# Replacing residues in a nanobody against an ACT domain-containing protein

The target is an ACT domain-containing protein from Fibrobacterota.

Target sequence, possibly one domain of the protein: MKIPQVSVFVSNRPGRLQAVCKSLADAGVNLLSLTLADSGEFGLIRLIVSDPEKAVDVLAKAGLSATITDVVACPVNAAIGGLAELLSTAVGSQQIDYMYAYPSTLNGSNIMILRFQDTEKAIEALEATHFKAISKEELLG

Starting nanobody, numbered sequentially along the chain: QLQLVESGGGLVQAGGSMRLSCAASRNFAIPLMGWHRQAPGKQRELVAKIFDGIAEYADSVKGRFTISRDNTKNTVYLQMNSLKVEDTAVYYCAAITFDRNEYYWGQGTQVTVSS

In silico complex, binder last:
């Protein structure tokens, strides 16, 4: 139910994203999803990768600040209003810190990655719906 | 919520030294910690910040101030040497977590440098 996202803190200088991507590629870690949140002074890179524990080790050895952040992967109907439907449930009452789209589909559904303030409560809310959180094995496997 | 608790402020004679400390909640991963200050009638300004052992300083404090961090305690320190009257300000601890692009702030500690 919890997806191990790799979170990377970077200064907002040229070449930092390239360094992250190169370090992962050199270590044979496949990059499955990436988003960058930019504040103007620094950035937070959020990654879904094939081997999260290896990614954190590789990035740390490259002098980059990285950690594992637990996120939830949720299937969303690709039709109009699919995300609105998800948010109309008790899931929408949970505090969402951020979300982003995963670039691949699963069984015809779009996938949303969500970071909740309280991940355990959000999973409980989701389990009370017809939406099923996507497992790590399903997403990465 | 992330909590930041400063200590170590007070009154010091010009030319003297002082060390500030800021302890952050231990259950958070905090990639960046630092210090800002606000003198009376002025805007808050960066003093020093540190991430991954890399320190950056305001020009006005380079060579006099040193920032360091104990990651096992989630605690950042500011060693202030050769203090000047112009260093008088409220000093604020600052931190960034992996979940938010904005600074968290401490309550501040007063540093007063007398001539």
């Amino acid at each position: 139910m919890k997806i191990p996202q790799v979170s990377v803190f970077v200064s907002n200088r040229p070449g930092r994203l390239q360094a992250v991507c190169k370090s992962l590629a050199d270590a044979g870690v496949n990059l499955l999803s990436l988003t960058l949140a930019d504040s103007g002074e620094f950035g937070l890179i959020r990654l879904i990768v094939s081997d999260p524990e290896k990614a954190v080790d590789v990035l740390a050895k490259a002098g980059l600040s990285a950690t594992i952040t637990d996120v939830v992967a949720c299937p969303v109907n690709a039709a109009i209003g699919g995300l609105a439907e998800l948010l109309s449930t008790a899931v929408g009452s949970q505090q969402i810190d951020y979300m982003y789209a995963y670039p691949s589909t699963l069984n015809g559904s779009n996938i949303m990655i969500l970071r909740f303030q309280d991940t355990e409560k959000a999973i409980e809310a989701l389990e009370a719906t017809h939406f099923k959180a996507i497992s790590k094995e399903e997403l990465l496997g | 919520q992330l909590q930041l608790v400063e200590s170590g402020g007070g009154l010091v004679q010009a030319g003297g030294s002082m060390r500030l400390s800021c302890a952050a909640s231990r259950n958070f991963a905090i990639p960046l910690m630092g210090w800002h200050r606000q003198a009376p009638g002025k805007q808050r300004e960066l003093v020093a910040k540190i991430f991954d052992g890399i320190a950056e300083y305001a020009d006005s404090v380079k060579g006099r101030f040193t920032i360091s961090r104990d990651n096992t305690k989630n605690t950042v320190y500011l060693q202030m040497n050769s203090l000047k009257v112009e260093d008088t300000a409220v000093y604020y601890c600052a931190a960034i977590t992996f979940d938010r692009n904005e600074y968290y702030w401490g309550q501040g500690t007063q540093v007063t440098v007398s001539s």

All structures and binding effects described here are computed rather than measured.

## T97M

Problem: What happens when methionine replaces T97 in the nanobody's third binding loop, CDR3?

Solution: The modelled interaction gets weaker, so the starting sequence remains the working design. T97 only grazes target L44, and the variant cannot be placed reliably on the target. The short, branched threonine may matter for the loop's shape.

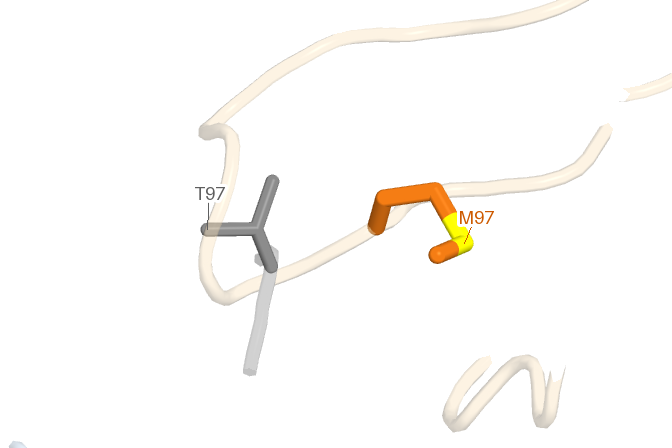
T97M is shown with the old side chain gray and the new one orange; target residues, blue in close-ups, are too distant to appear here. Here and below, any dashes link polar atoms that lie close in one sampled model; the text counts only contacts that most of the models share.

## L32V

Problem: How does the shorter side chain of L32V fare in CDR1?

Solution: It is predicted to diminish binding, and L32 stays. Leucine rests against target F9, whereas the valine variant has no dependable binding geometry. Valine is also hydrophobic, but may lack the reach to meet that ring.

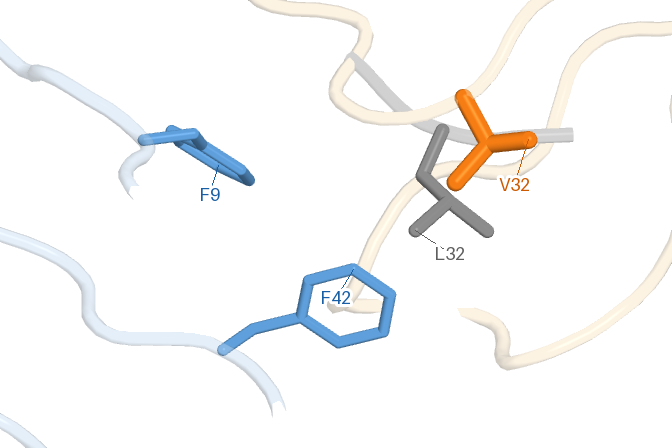
L32V is shown with target F9 and F42.

## D52F and D99W

Problem: What follows from two aromatic replacements, D52F in CDR2 and D99W in CDR3?

Solution: The pair is expected to reduce affinity and is set aside. Binder D52 only skims target G63, L64 and S65, but binder D99 forms a salt bridge with target R115. The variant's placement is uncertain. Tryptophan cannot preserve that charge pairing, a plausible cost, although the effects of the two replacements cannot be separated.

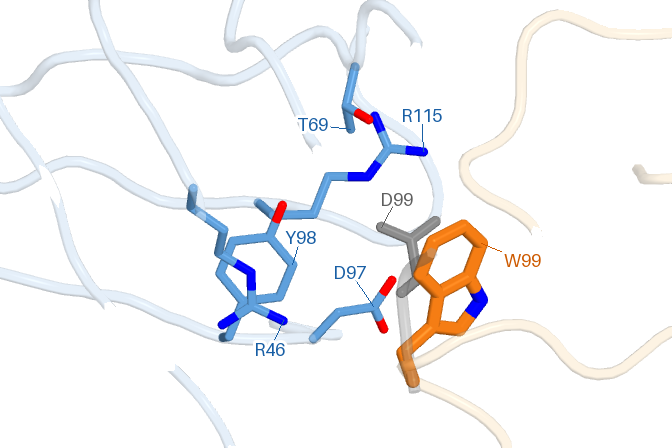
D99W is shown with target R46, T69, D97, Y98 and R115.

## P31Y

Problem: What does P31Y do in CDR1?

Solution: It weakens the modelled interaction, so proline is retained. P31 lies against target F9. Tyrosine could in principle stack on that ring, but no reliable complex emerges, leaving the cause unclear.

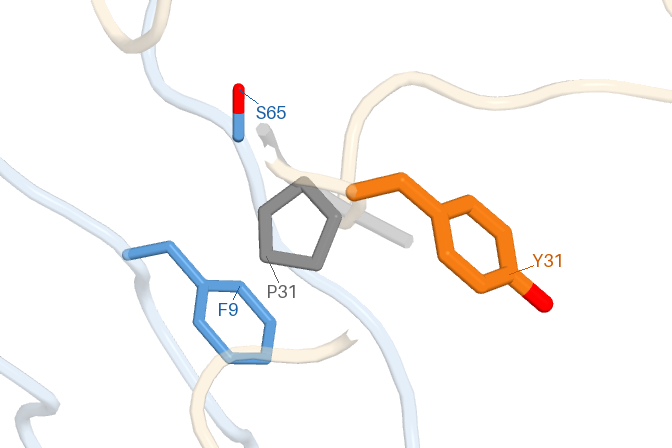
P31Y appears beside target F9 and S65.

## N101P

Problem: How does CDR3 respond to N101P?

Solution: This replacement is predicted to boost binding greatly, and it enters the working design. Where asparagine leaned on target A37, proline also meets D38, S39, F42, G43 and L44, and its backbone forms a hydrogen bond to S39. Its ring restricts backbone motion and may hold the loop in a shape that fits this stretch of the target.

Elsewhere, binder L32 gains contact with target F42, and binder F51 with target S65. Target E41 loses its hydrogen bond with binder Y103 but gains a salt bridge with binder K49.

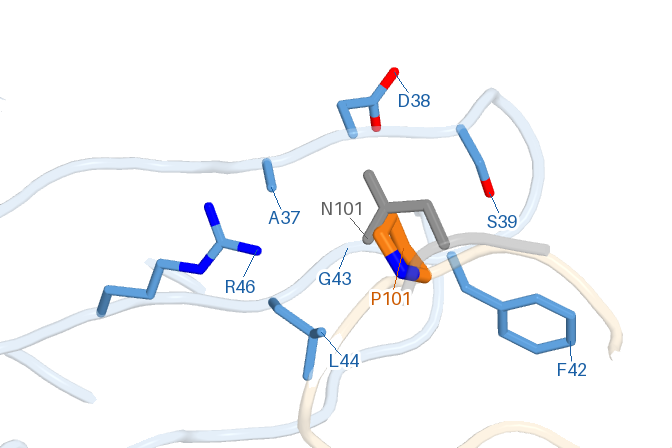
N101P is shown among target A37, D38, S39, F42, G43, L44 and R46.

## F98S

Problem: What is the effect of F98S, which puts a small polar residue in CDR3?

Solution: The modelled interaction gets much weaker, and F98 stays. Its ring lies across target S7, F9, S65, A66 and T67, while serine merely brushes F9. The nanobody shifts: its F51 finds new contacts, but its L32 and I96 lose theirs with target F9. This suggests that the ring anchors the wider interface.

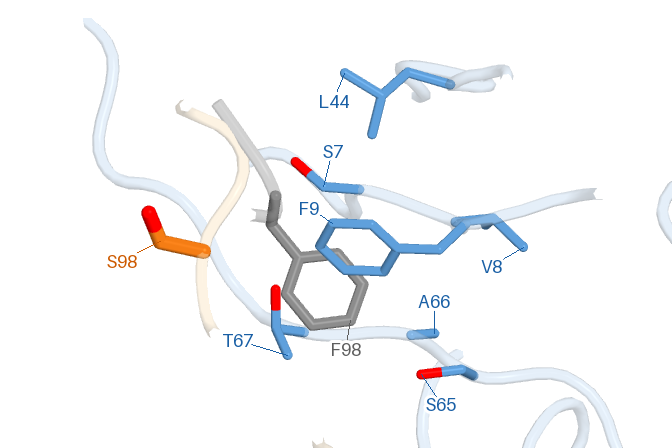
F98S is shown with target residues including S7, F9, S65, A66 and T67.

## R100K

Problem: Does the choice of positive side chain matter in the CDR3 replacement R100K?

Solution: Predicted binding is about the same, and the working design keeps R100. Arginine makes only glancing contact with target L44 and R46, and lysine with L44. Binder E102 loses contact with target S39, at no evident cost.

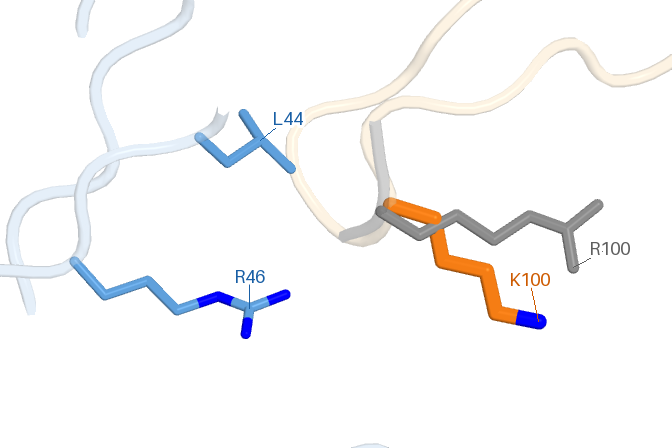
R100K appears near target L44 and R46.

## E102Y

Problem: What comes of trading charge for an aromatic ring with E102Y in CDR3?

Solution: Expected affinity hardly changes, so E102 remains. Both residues sit against target S39, and tyrosine adds a hydrogen bond to the backbone of target D38. Such a bond may bring little net gain because its partners must give up bonds to water.

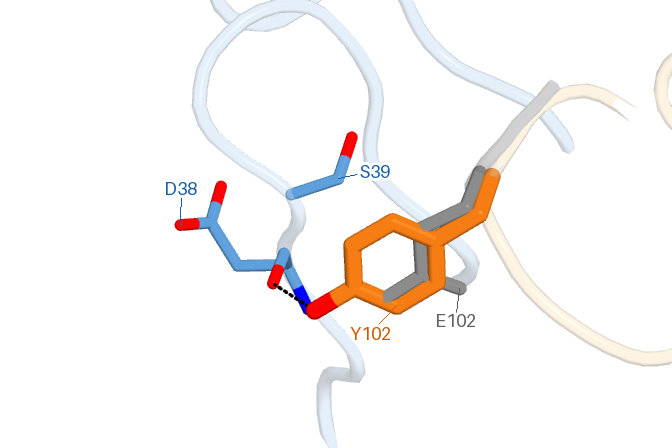
E102Y is shown with target D38 and S39.

## F98M

Problem: How does the flexible, hydrophobic side chain of F98M fare in CDR3?

Solution: It is expected to reduce affinity sharply and is not kept. Phenylalanine spans target S7, F9 and S65 through T67, while the methionine variant cannot be positioned with confidence. Taken with the serine variant, this suggests that the site needs a broad, flat ring as well as hydrophobicity.

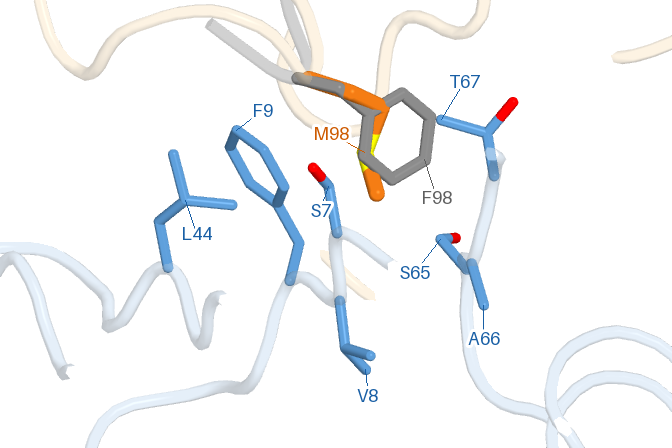
F98M is shown with target residues including S7, V8, F9, A66 and T67.

## D52S and D99E

Problem: What happens when D52S in CDR2 accompanies D99E in CDR3?

Solution: The modelled interaction gets stronger, and both join the working design. D52 had no steady partner, and S52 lightly brushes target G63 and S65. E99 keeps aspartate's salt bridge with target R115 and its backbone hydrogen bond to target R46, although it lies near the like charge of target D97.

Glutamate's extra reach might ease the salt bridge, or removing the charge at binder position 52 might help. The contacts do not settle which replacement matters.

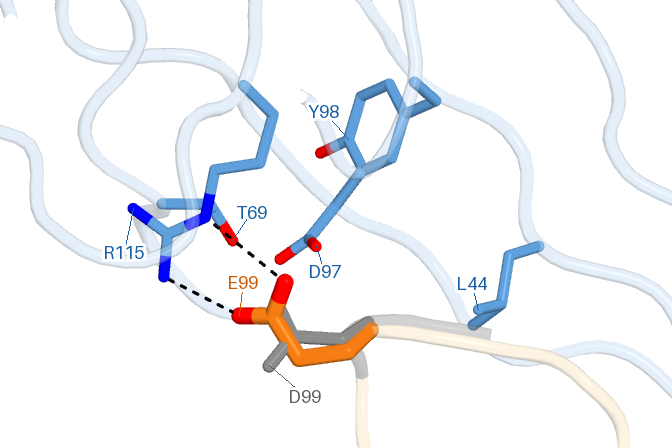
D99E is shown with target L44, T69, D97, Y98 and R115.

## P31L

Problem: What does leucine bring to CDR1 in P31L?

Solution: Diminished binding is predicted, so P31 stays. Leucine still meets target F9, but binder L32 and F98 both lose that contact, and F98 also loses target V8. The cost seems to come from disturbing neighbours that share the same target ring.

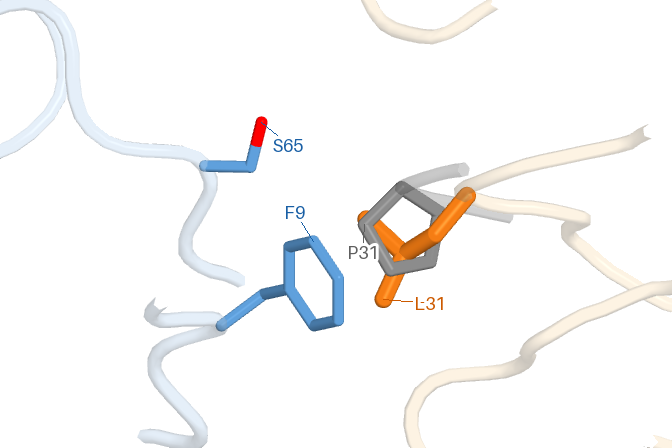
P31L appears beside target F9 and S65.

## P31W

Problem: And how does P31W fare at the same position?

Solution: The modelled interaction is essentially unchanged, and the working design retains proline. Tryptophan keeps target F9 and reaches F42, while both it and binder S52 form hydrogen bonds to target S65. However, binder L32 and F51 lose target F9, and binder F98 loses target V8. Gains and losses appear to cancel.

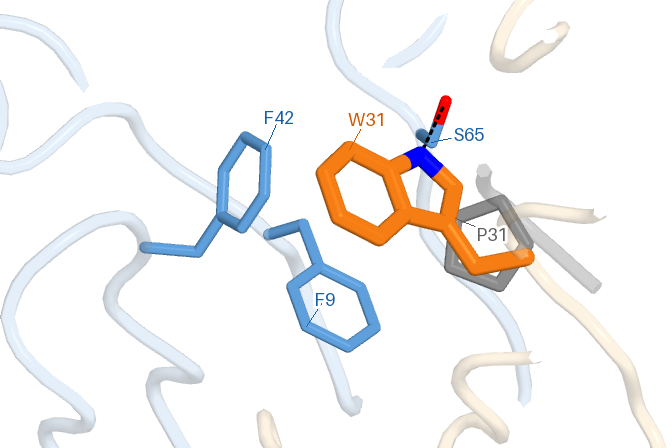
P31W is shown with target F9, F42 and S65.

## T97M in the current working design

Problem: With S52, E99 and P101 now in the binder, what does T97M do?

Solution: It is predicted to diminish binding greatly, and T97 is kept again. Either side chain only grazes target L44, and target F42 trades contact with binder P101 for binder K49. These small changes do not explain so large a loss, though an effect on loop shape remains possible.

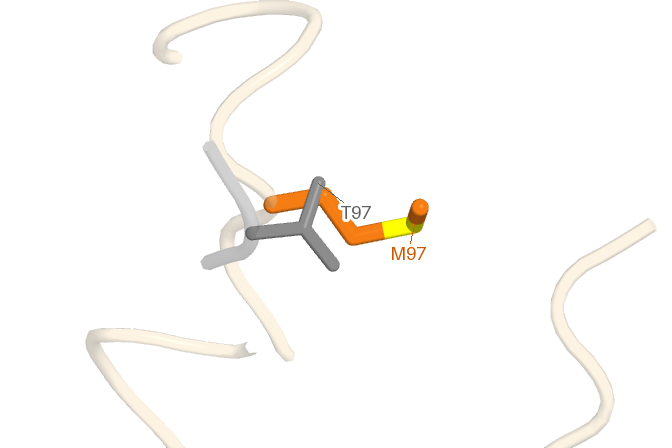
T97M is shown with no target residue near enough to draw.

## I96R

Problem: What follows when I96R introduces a positive charge into CDR3?

Solution: Expected affinity falls steeply, so I96 remains. Isoleucine nestles against target F9 and F42, and the arginine variant yields no trustworthy complex. A long, charged side chain is probably hard to accommodate against these nonpolar rings, even with target E41 nearby.

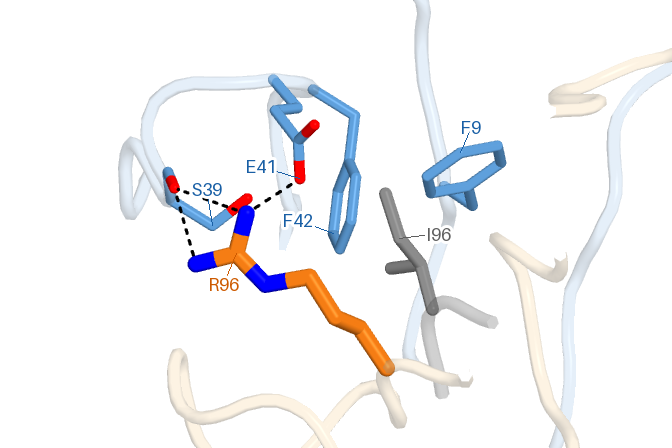
I96R is shown with target F9, S39, E41 and F42.

## F98S in the current working design

Problem: How does F98S fare now that the binder carries S52 and E99?

Solution: Once more the modelled interaction gets far weaker, and phenylalanine stays. Here F98 covers target S7 through F9 and S65 through T67, while the serine variant has no well-defined placement. Serine is presumably too small to bridge these two segments.

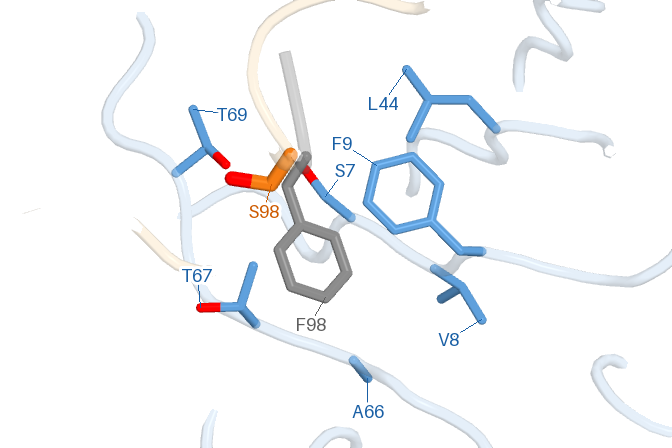
F98S appears with target S7, V8, F9, L44, A66, T67 and T69.

## P31S and Y103M

Problem: What is the joint effect of P31S in CDR1 and Y103M in CDR3?

Solution: Together they are expected to reduce affinity greatly, and neither is carried forward. Serine preserves proline's contact with target F9, but methionine only skims target F42, where tyrosine sat snugly. The salt bridge from binder K49 to target E41 disappears, binder F98 loses target V8, and binder P101 loses target F42. A looser fit around target E41 and F42 may be responsible, but neither replacement can be blamed alone.

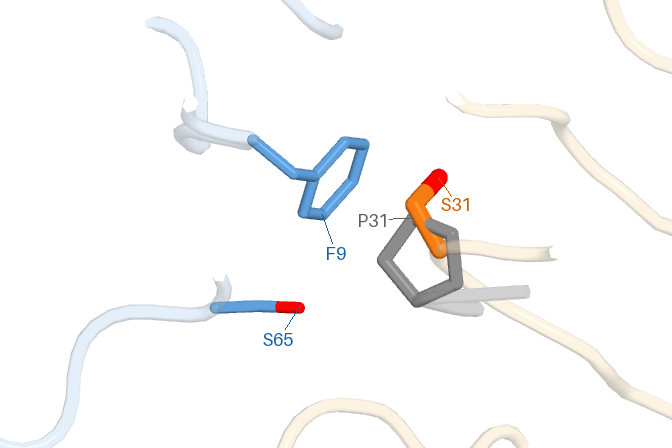
P31S is shown beside target F9 and S65.

## F51Y

Problem: What does adding a hydroxyl group through F51Y do in CDR2?

Solution: It is expected to enhance affinity and becomes part of the working design. Tyrosine keeps the contact with target F9 and adds one with F42. Binder K49 also meets target F42, while binder P101 leaves it. The benefit may come from one ring engaging both target phenylalanines, since no hydrogen bond from the hydroxyl to the target is apparent.

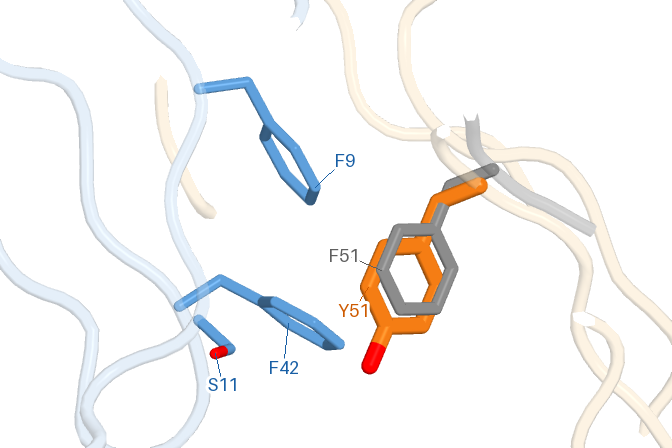
F51Y is shown with target F9, S11 and F42.

## The final design

The best design overall carries F51Y, D52S, D99E and N101P. Its interface is modelled with confidence, and it is predicted to bind far more strongly than the starting nanobody.

Final sequence: QLQLVESGGGLVQAGGSMRLSCAASRNFAIPLMGWHRQAPGKQRELVAKIYSGIAEYADSVKGRFTISRDNTKNTVYLQMNSLKVEDTAVYYCAAITFERPEYYWGQGTQVTVSS

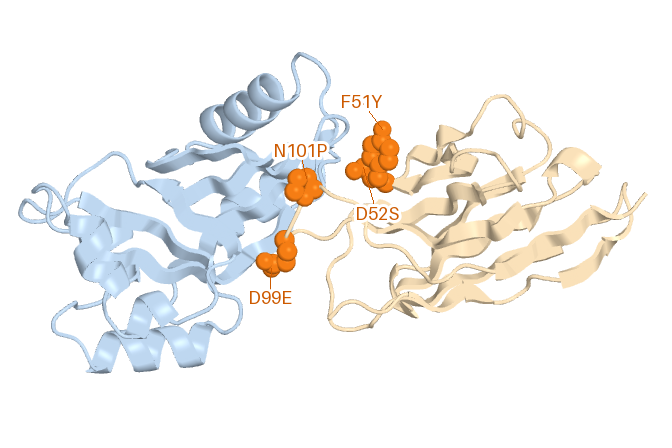
The final complex shows the target in pale blue and the binder in pale orange, with side chains that differ from the start as orange spheres.

## What this target wants from a binder

The predictions favor a hydrophobic cluster around target F9 and F42, supplied by binder P31, L32, Y51 and I96, with the ring of F98 spanning target S7 through F9 and S65 through T67. They strongly favor proline over asparagine at binder position 101, against target A37 through S39.

Around this core, the favored design pairs binder E99 with target R115, and binder K49 and Y103 with target E41. Support for E99 and the small, neutral S52 comes only from their joint replacement.

In the binder, R100K, E102Y and P31W make little predicted difference. The predictions argue against removing the F98 ring, putting arginine at 96, shortening L32, placing methionine at 97, or using leucine or tyrosine at 31. They also disfavor D52F with D99W, and P31S with Y103M.